Designing a minibinder for a MOSC domain-containing protein

Target, a MOSC domain-containing protein from Chloroflexota: MNDQVAEVCGIFISKQRNTPMIPLAETEIVADWGLRDDRKARAGSQRQVLLLDESTLQFVALQPGELQENITVRGLDVNALAAGQRVRVGAALLEVTGPCTVCGELETVRPGLREELRDRRGVLTRVLQTGLARLGDPVTVE

Starting binder, 71 residues: GERERKLKAMRETVDNQVEQMRKAGYSEAEIRVYRELSMALKEAQPDAGEWPGGFLSIMLYEAIEEVRAAQ

Computed backbone of the complex, before any changes:
């Protein structure tokens, strides 16, 4: 299918509402939880890890982490992934649960983003297998 | 042109984040580092795909933490 290896180019967690995401060089992605120490991680959630592609950020003139994504991916259009597809991020295995929808919170980033990001706001996943993920690690659709 | 439009959008994004940081209790010194370094990094950004953006984010975070530790 894809003979280019997509990779992790950003890793981010939230510790406090309305503050910049905290960047990491590596993290443990934990089964049925999300990223270790992420404020938004939660057992049983369908929204444990938000994936967003770097090209979407470039399209809207933002940097990794500025759309509150947990994992920024280079070389893969994550918006094309459908619910049920499995994605390996470093050593962790994730399952797409659905698109991340645009909401009013995007207006606090910059007015107009809701429209610009329609159908390209990234995808939500749940974690099936715990694993370590680092900047530069491969991202593969399984 | 297109670069001017992107820089304007970037400044607006940074200004909005600065306001949120102020509401969240960041010191003015921390906010100044965030604003100045964030804009400098955005203005220096090469075209898409030339380097992992996450390393630049780490540099910004560490700079803010240095200010916090000095307070």
């Amino acid at each position: 299918m894809n003979d280019q290896v997509a990779e992790v180019c950003g890793i981010f967690i939230s510790k406090q509402r309305n503050t910049p995401m905290i960047p990491l060089a590596e993290t443990e992605i934990v089964a049925d939880w999300g990223l270790r120490d992420d404020r938004k991680a939660r057992a049983g959630s369908q929204r444990q890890v938000l994936l967003l592609d770097e090209s979407t950020l470039q399209f809207v003139a933002l940097q990794p982490g500025e759309l509150q994504e947990n994992i920024t991916v280079r070389g893969l259009d994550v918006n094309a992934l459908a619910a049920g597809q499995r994605v390996r991020v470093g050593a962790a295995l994730l399952e797409v649960t659905g698109p991340c929808t645009v909401c009013g919170e995007l207006e606090t980033v910059r007015p107009g983003l809701r429209e610009e990001l329609r159908d390209r706001r990234g995808v939500l996943t749940r974690v099936l297998q715990t694993g370590l993920a680092r900047l530069g690690d491969p991202v593969t659709v399984e | 042109g297109e670069r001017e439009r992107k820089l304007k959008a970037m400044r607006e994004t940074v200004d909005n984040q600065v306001e949120q940081m102020r509401k969240a209790g960041y010191s003015e010194a921390e906010i100044r580092v965030y604003r100045e370094l964030s804009m400098a990094l955005k203005e220096a950004q090469p075209d898409a795909g030339e380097w992992p953006g996450g390393f630049l984010s780490i540099m910004l975070y560490e700079a803010i933490e240095e200010v916090r530790a000095a307070q």

The site consisted mostly of target loops. The binder's first helix lay against target Pro20, Ala61, Leu62, Val109 and Arg110, and its second met Gln63 and Glu66. The following loop reached target Gln58 and Arg74, while the third helix covered Cys9, Phe12, Ile22 to Ala25, and Leu135. All structures and binding changes described here were predicted by computer, and none was observed experimentally.

1. S57E/I58R was predicted to be very harmful relative to the starting design. In the binder's third helix, Ser57 had rested on target Phe12 and Pro23, and Ile58 on Pro23, Leu24 and Ala25. The variant could not be placed reliably. Two charges probably suited this nonpolar patch poorly, though their effects could not be separated.

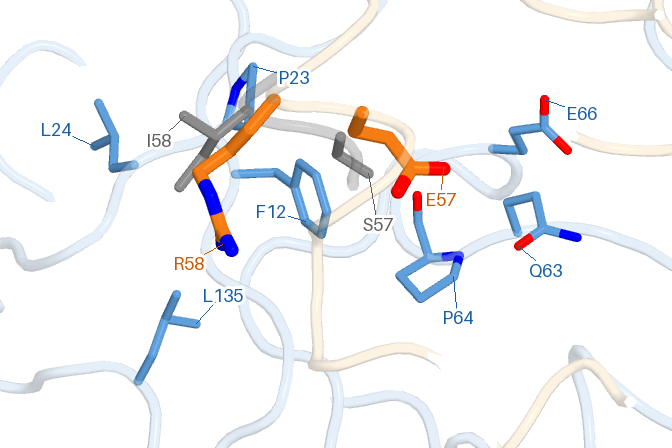
S57E/I58R near target Phe12, Pro23 and Leu24, with old side chains in gray, new ones in orange and target residues in blue. Here and below, any dashes link polar atoms that lie close in one sampled model; the text goes by what most predictions agree on, which may be fewer bonds.

2. E12A/N16H was expected to hurt greatly. In the first helix, binder Glu12 had lain against target Arg110, and Asn16 had hydrogen-bonded to the Val109 backbone. The new binding geometry was uncertain, but losing an acid beside arginine or replacing a compact amide with a ring could each have been costly.

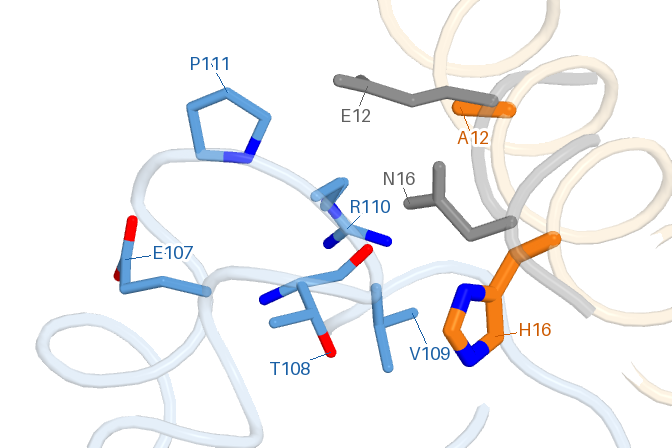
E12A/N16H beside target Val109 and Arg110.

3. K6L/Y61L was predicted to weaken binding sharply, and yielded no dependable complex. Binder Lys6 had touched target Ala61, while Tyr61 had covered Ile22 and Pro23. Flat rings often fit well against proline, so leucine may have been a poor replacement for Tyr61, but neither substitution was tested alone.

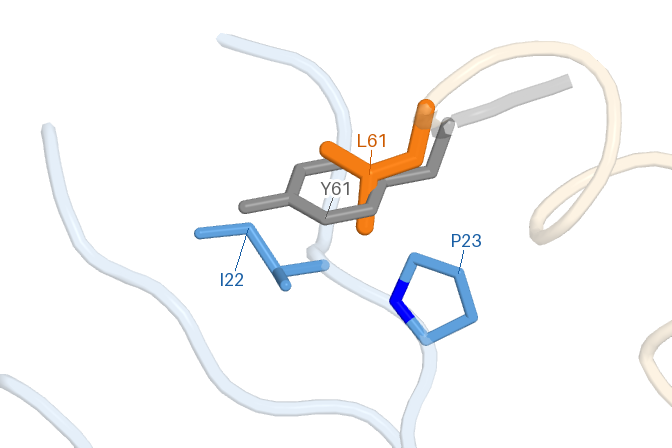
Y61L beside target Ile22 and Pro23.

4. K42R was predicted to be harmless but brought no gain, so the starting design stayed. Like lysine, arginine in the binder's second helix leaned on target Gln63 and formed a salt bridge with Glu66. Either long, positive side chain apparently served.

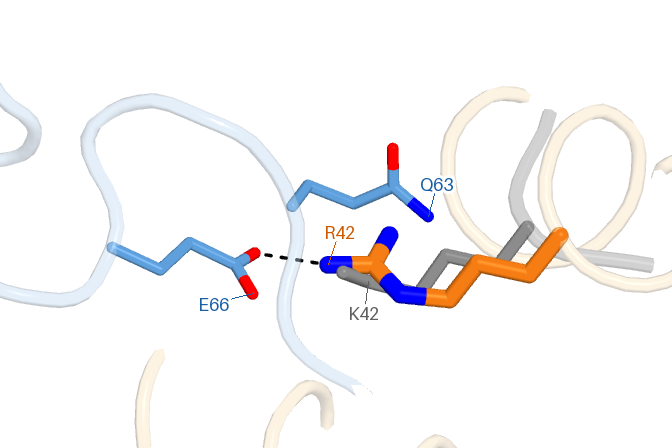
K42R with target Gln63 and Glu66.

5. E12Q/I58P was far inferior by the score, with its position on the target unresolved. It removed the binder's charge beside target Arg110 and replaced the isoleucine on Pro23, Leu24 and Ala25. Proline lacks a backbone NH and may also have disturbed the third helix.

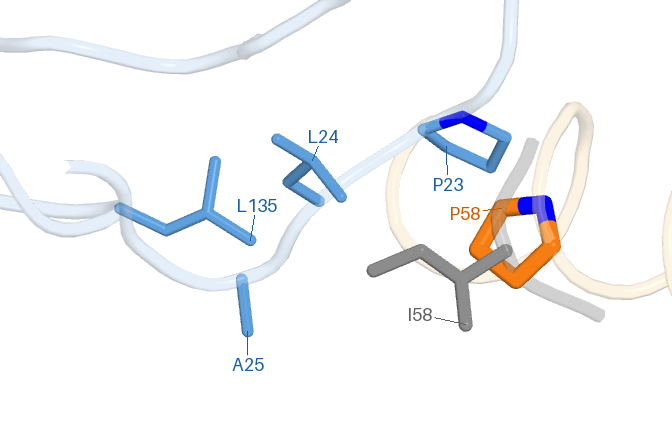
I58P near target Pro23, Leu24 and Ala25.

6. Q45V/I58A was predicted to diminish binding greatly. Valine could not reproduce the hydrogen bond from binder loop residue Gln45 to target Gln63, and alanine offered the Pro23 to Ala25 patch much less surface than isoleucine. With no trustworthy model of the complex, either explanation remained tentative.

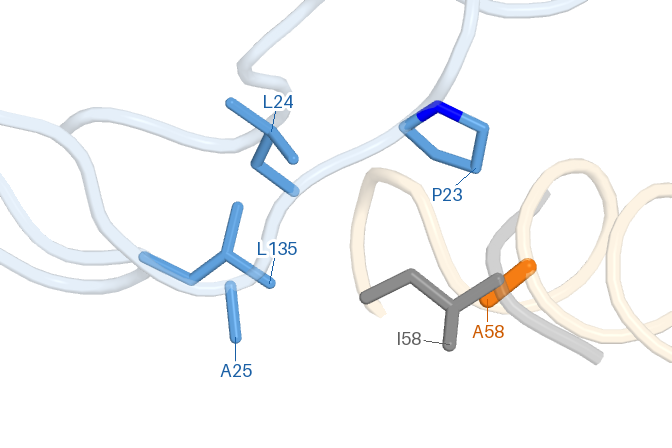
I58A near target Pro23, Leu24 and Ala25.

7. K42G alone was predicted to be very harmful, leaving the binder's placement in doubt. Glycine removed the side chain that had met target Gln63 and Glu66, and it also tends to loosen helices. Since arginine had been tolerated, length and positive charge probably mattered here.

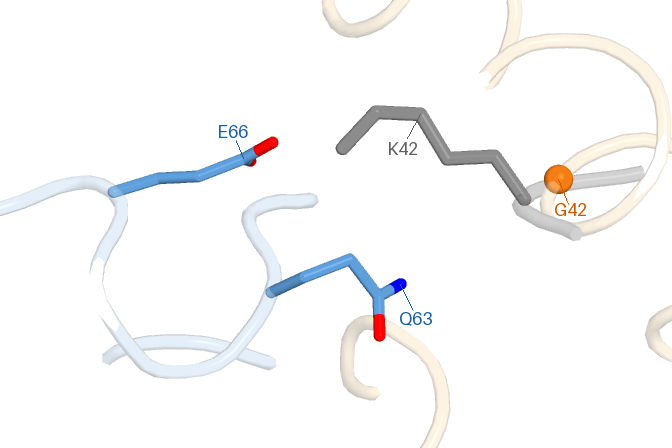
K42G near target Gln63 and Glu66, with the variant laid onto the earlier design's pose.

8. Q20K was predicted to strengthen binding, and became the best design so far. Gln20, in the binder's first helix, had only grazed target Asn18. Lysine settled against Asn18 and Thr108 and hydrogen-bonded to the threonine, suggesting that its extra reach let it engage this polar edge.

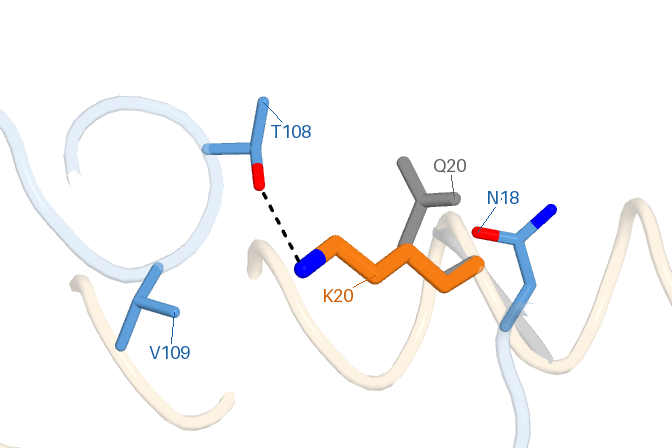
Q20K beside target Asn18 and Thr108.

9. F55L, added to the Lys20 design, was expected neither to help nor to hurt, and was not kept. Binder Phe55, in the third helix, had rested on target Leu135, whereas leucine hardly reached it. The aromatic contact therefore seemed to contribute little.

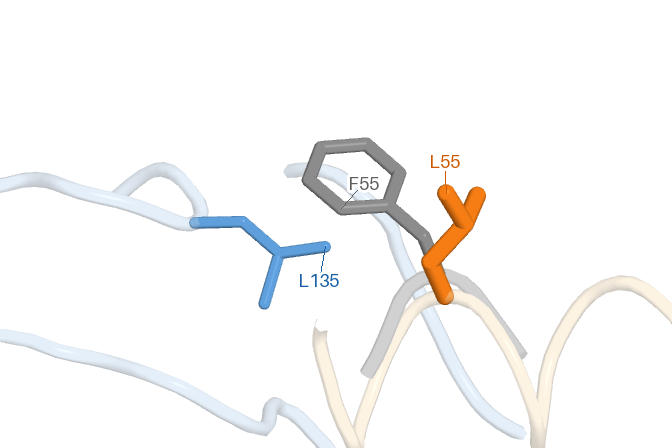
F55L beside target Leu135.

10. K20G/K42R was predicted to weaken binding severely, and no convincing arrangement of the two proteins emerged. Glycine stripped away the binder side chain that met target Asn18 and Thr108, and may have destabilized the first helix. It was the likelier cause, because K42R alone had been harmless.

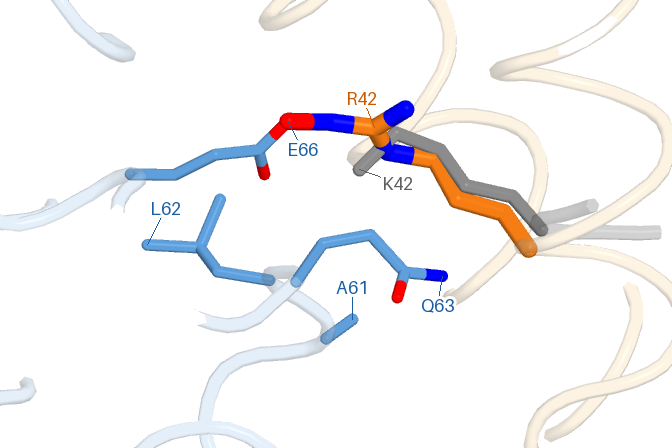
K42R near target Gln63 and Glu66.

11. K42R/S57M was predicted to boost binding, and both substitutions joined Lys20 in the best design so far. Binder Arg42 preserved the contacts with target Gln63 and Glu66. Met57 kept serine's contacts with Phe12 and Pro23 and also reached Gln63, while the backbone of binder Gly49 gained a hydrogen bond to target Arg74. Given the earlier neutrality of K42R, the gain probably came from methionine's longer, nonpolar side chain.

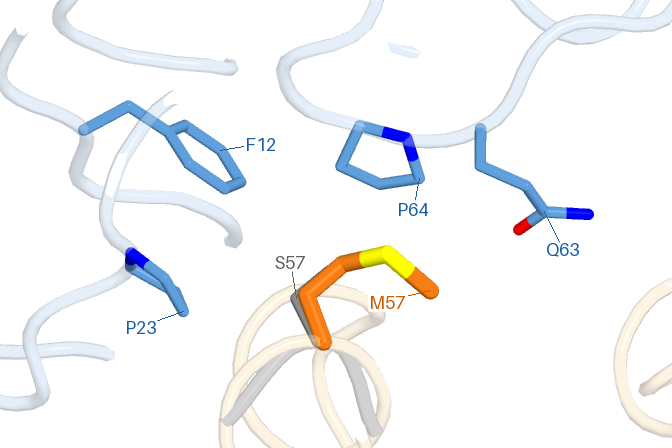
S57M among target Phe12, Pro23 and Gln63.

12. L41Q/F55E was predicted to be helpful, and was carried forward as the best design so far. In the binder's second helix, Gln41 brushed target Gln63, where leucine had made no lasting contact. Glu55 lay against target Leu135, which Phe55 had only skimmed in the preceding design. Binder Glu50 also came to rest on target Arg74, while the Gly49 hydrogen bond disappeared. These small shifts did not clearly explain the gain or assign it to either substitution.

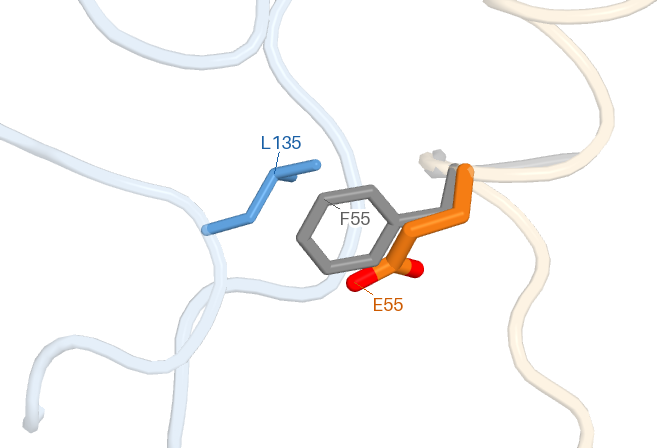
F55E beside target Leu135.

13. I58L was inferior by the score to the best design so far. The binder's leucine touched the same target residues as isoleucine, Pro23, Leu24 and Ala25, so the contacts alone did not explain the loss. Isoleucine branches closer to the backbone and may have fitted the patch more snugly.

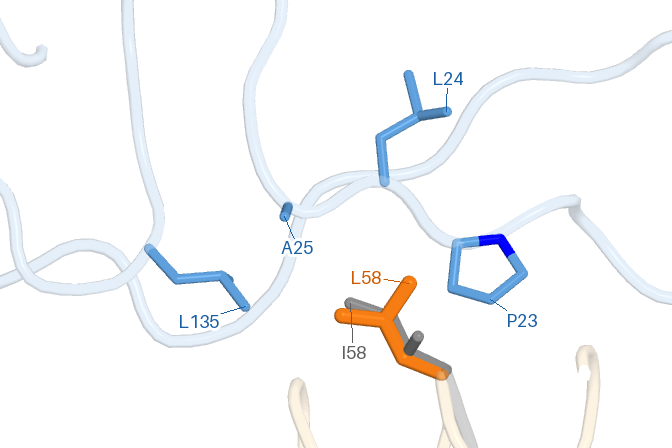
I58L against target Pro23, Leu24 and Ala25.

14. Y61H was predicted to leave binding about the same, and tyrosine was retained. The binder's histidine still covered target Ile22 and Pro23, consistent with a smaller flat ring being enough. A new salt bridge between binder Glu50 and target Arg74 brought no net benefit.

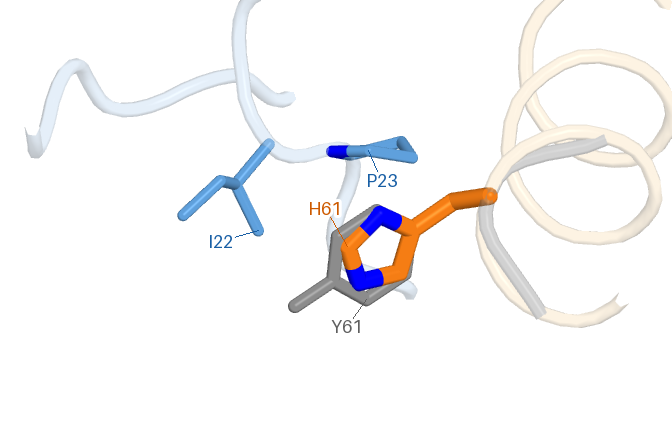
Y61H against target Ile22 and Pro23.

15. N16S/K20Q was expected to hurt badly. Binder Ser16 lost asparagine's hydrogen bond to the target Val109 backbone and scarcely touched Thr108 and Val109. Gln20 gave up the bond to Thr108 and merely grazed Asn18. Elsewhere, binder Glu12, Tyr26 and Glu50 lost contacts, although Ala24 met target Thr19 and Tyr34 bonded to Gln63 and Glu66. Those additions apparently could not make up for the losses around the two shortened side chains.

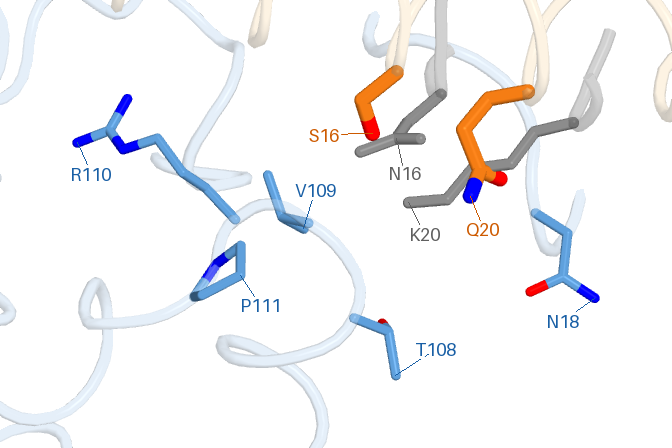
N16S/K20Q near target Asn18, Thr108 and Val109.

16. M10H/Y61H was predicted to diminish binding markedly. In the binder's first helix, His10 kept methionine's contact with target Ala61, added one with Leu62 and hydrogen-bonded to the Ala61 backbone. His61 stayed on target Ile22 and Pro23, while binder Glu50 left Arg74. Because Y61H alone had been harmless, M10H or the combination was implicated, despite the added contacts. Burying a polar ring may have cost more than its hydrogen bond returned.

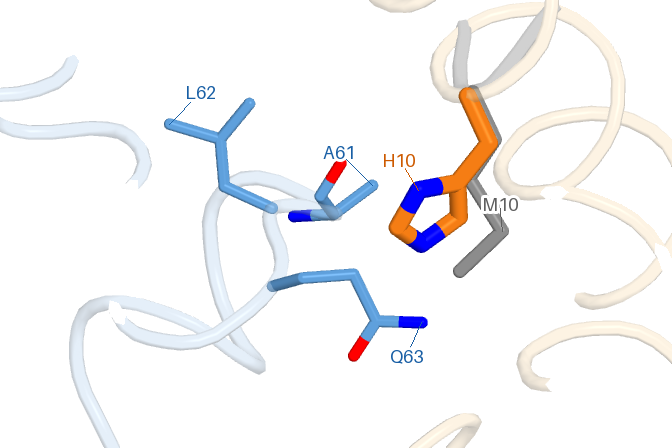
M10H beside target Ala61 and Leu62.

17. E12Q/M57E was far inferior by the score. Binder Gln12 still lay against target Arg110, but without a complementary charge. Glu57 remained on target Phe12 and Pro23 and exchanged Gln63 for Pro64, placing an acid among nonpolar rings. Both substitutions plausibly hurt, but neither was isolated.

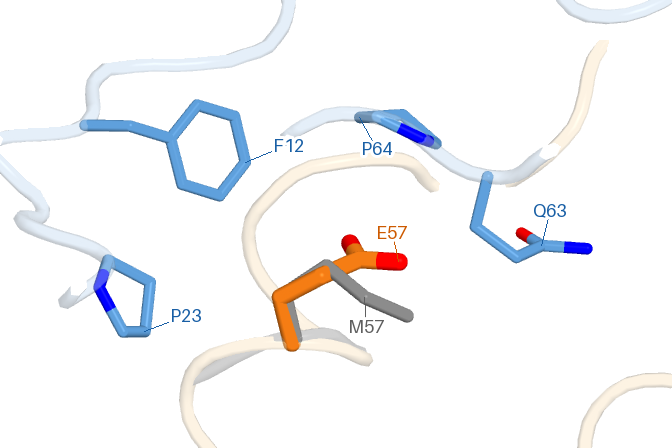
M57E near target Phe12, Pro23 and Pro64.

The best design overall was variant 12, carrying Q20K/L41Q/K42R/F55E/S57M. It was predicted to bind far better than the starting design, and its interface was modelled with confidence.

Final binder: GERERKLKAMRETVDNQVEKMRKAGYSEAEIRVYRELSMAQREAQPDAGEWPGGELMIMLYEAIEEVRAAQ

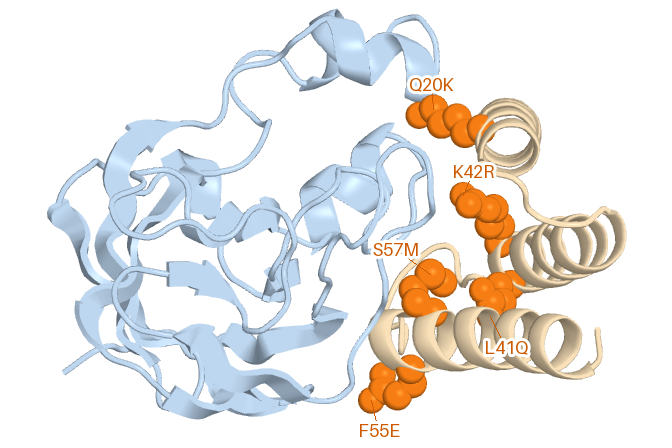
The whole final complex, with the target in pale blue, the binder in pale orange and side chains that differ from the start as orange spheres.

For this target, the predictions favored nonpolar side chains on the patch formed by Phe12 and Ile22 to Ala25: methionine at binder position 57, isoleucine at 58, and a flat ring, tyrosine or histidine, at 61. Around it they favored polar side chains with enough reach: binder Lys20 for target Asn18 and Thr108, Asn16 for the Val109 backbone, and lysine or arginine at 42 for Gln63 and Glu66. Binder Glu12 beside target Arg110 and Met10 on Ala61 were also worth keeping, although the evidence for positions 10, 12 and 16 came only from paired substitutions. Position 55 did not need an aromatic ring, and glutamate there was favored in combination with Gln41. The backbones of binder Trp51 and Gly54 supplied further hydrogen bonds, to target Arg74 and Cys9.

The predictions argued against glycine at binder position 42 and even leucine at 58. Less directly, they disfavored charges at 57 or 58, proline or alanine at 58, histidine at 10, and shortening the side chains at 16 and 20.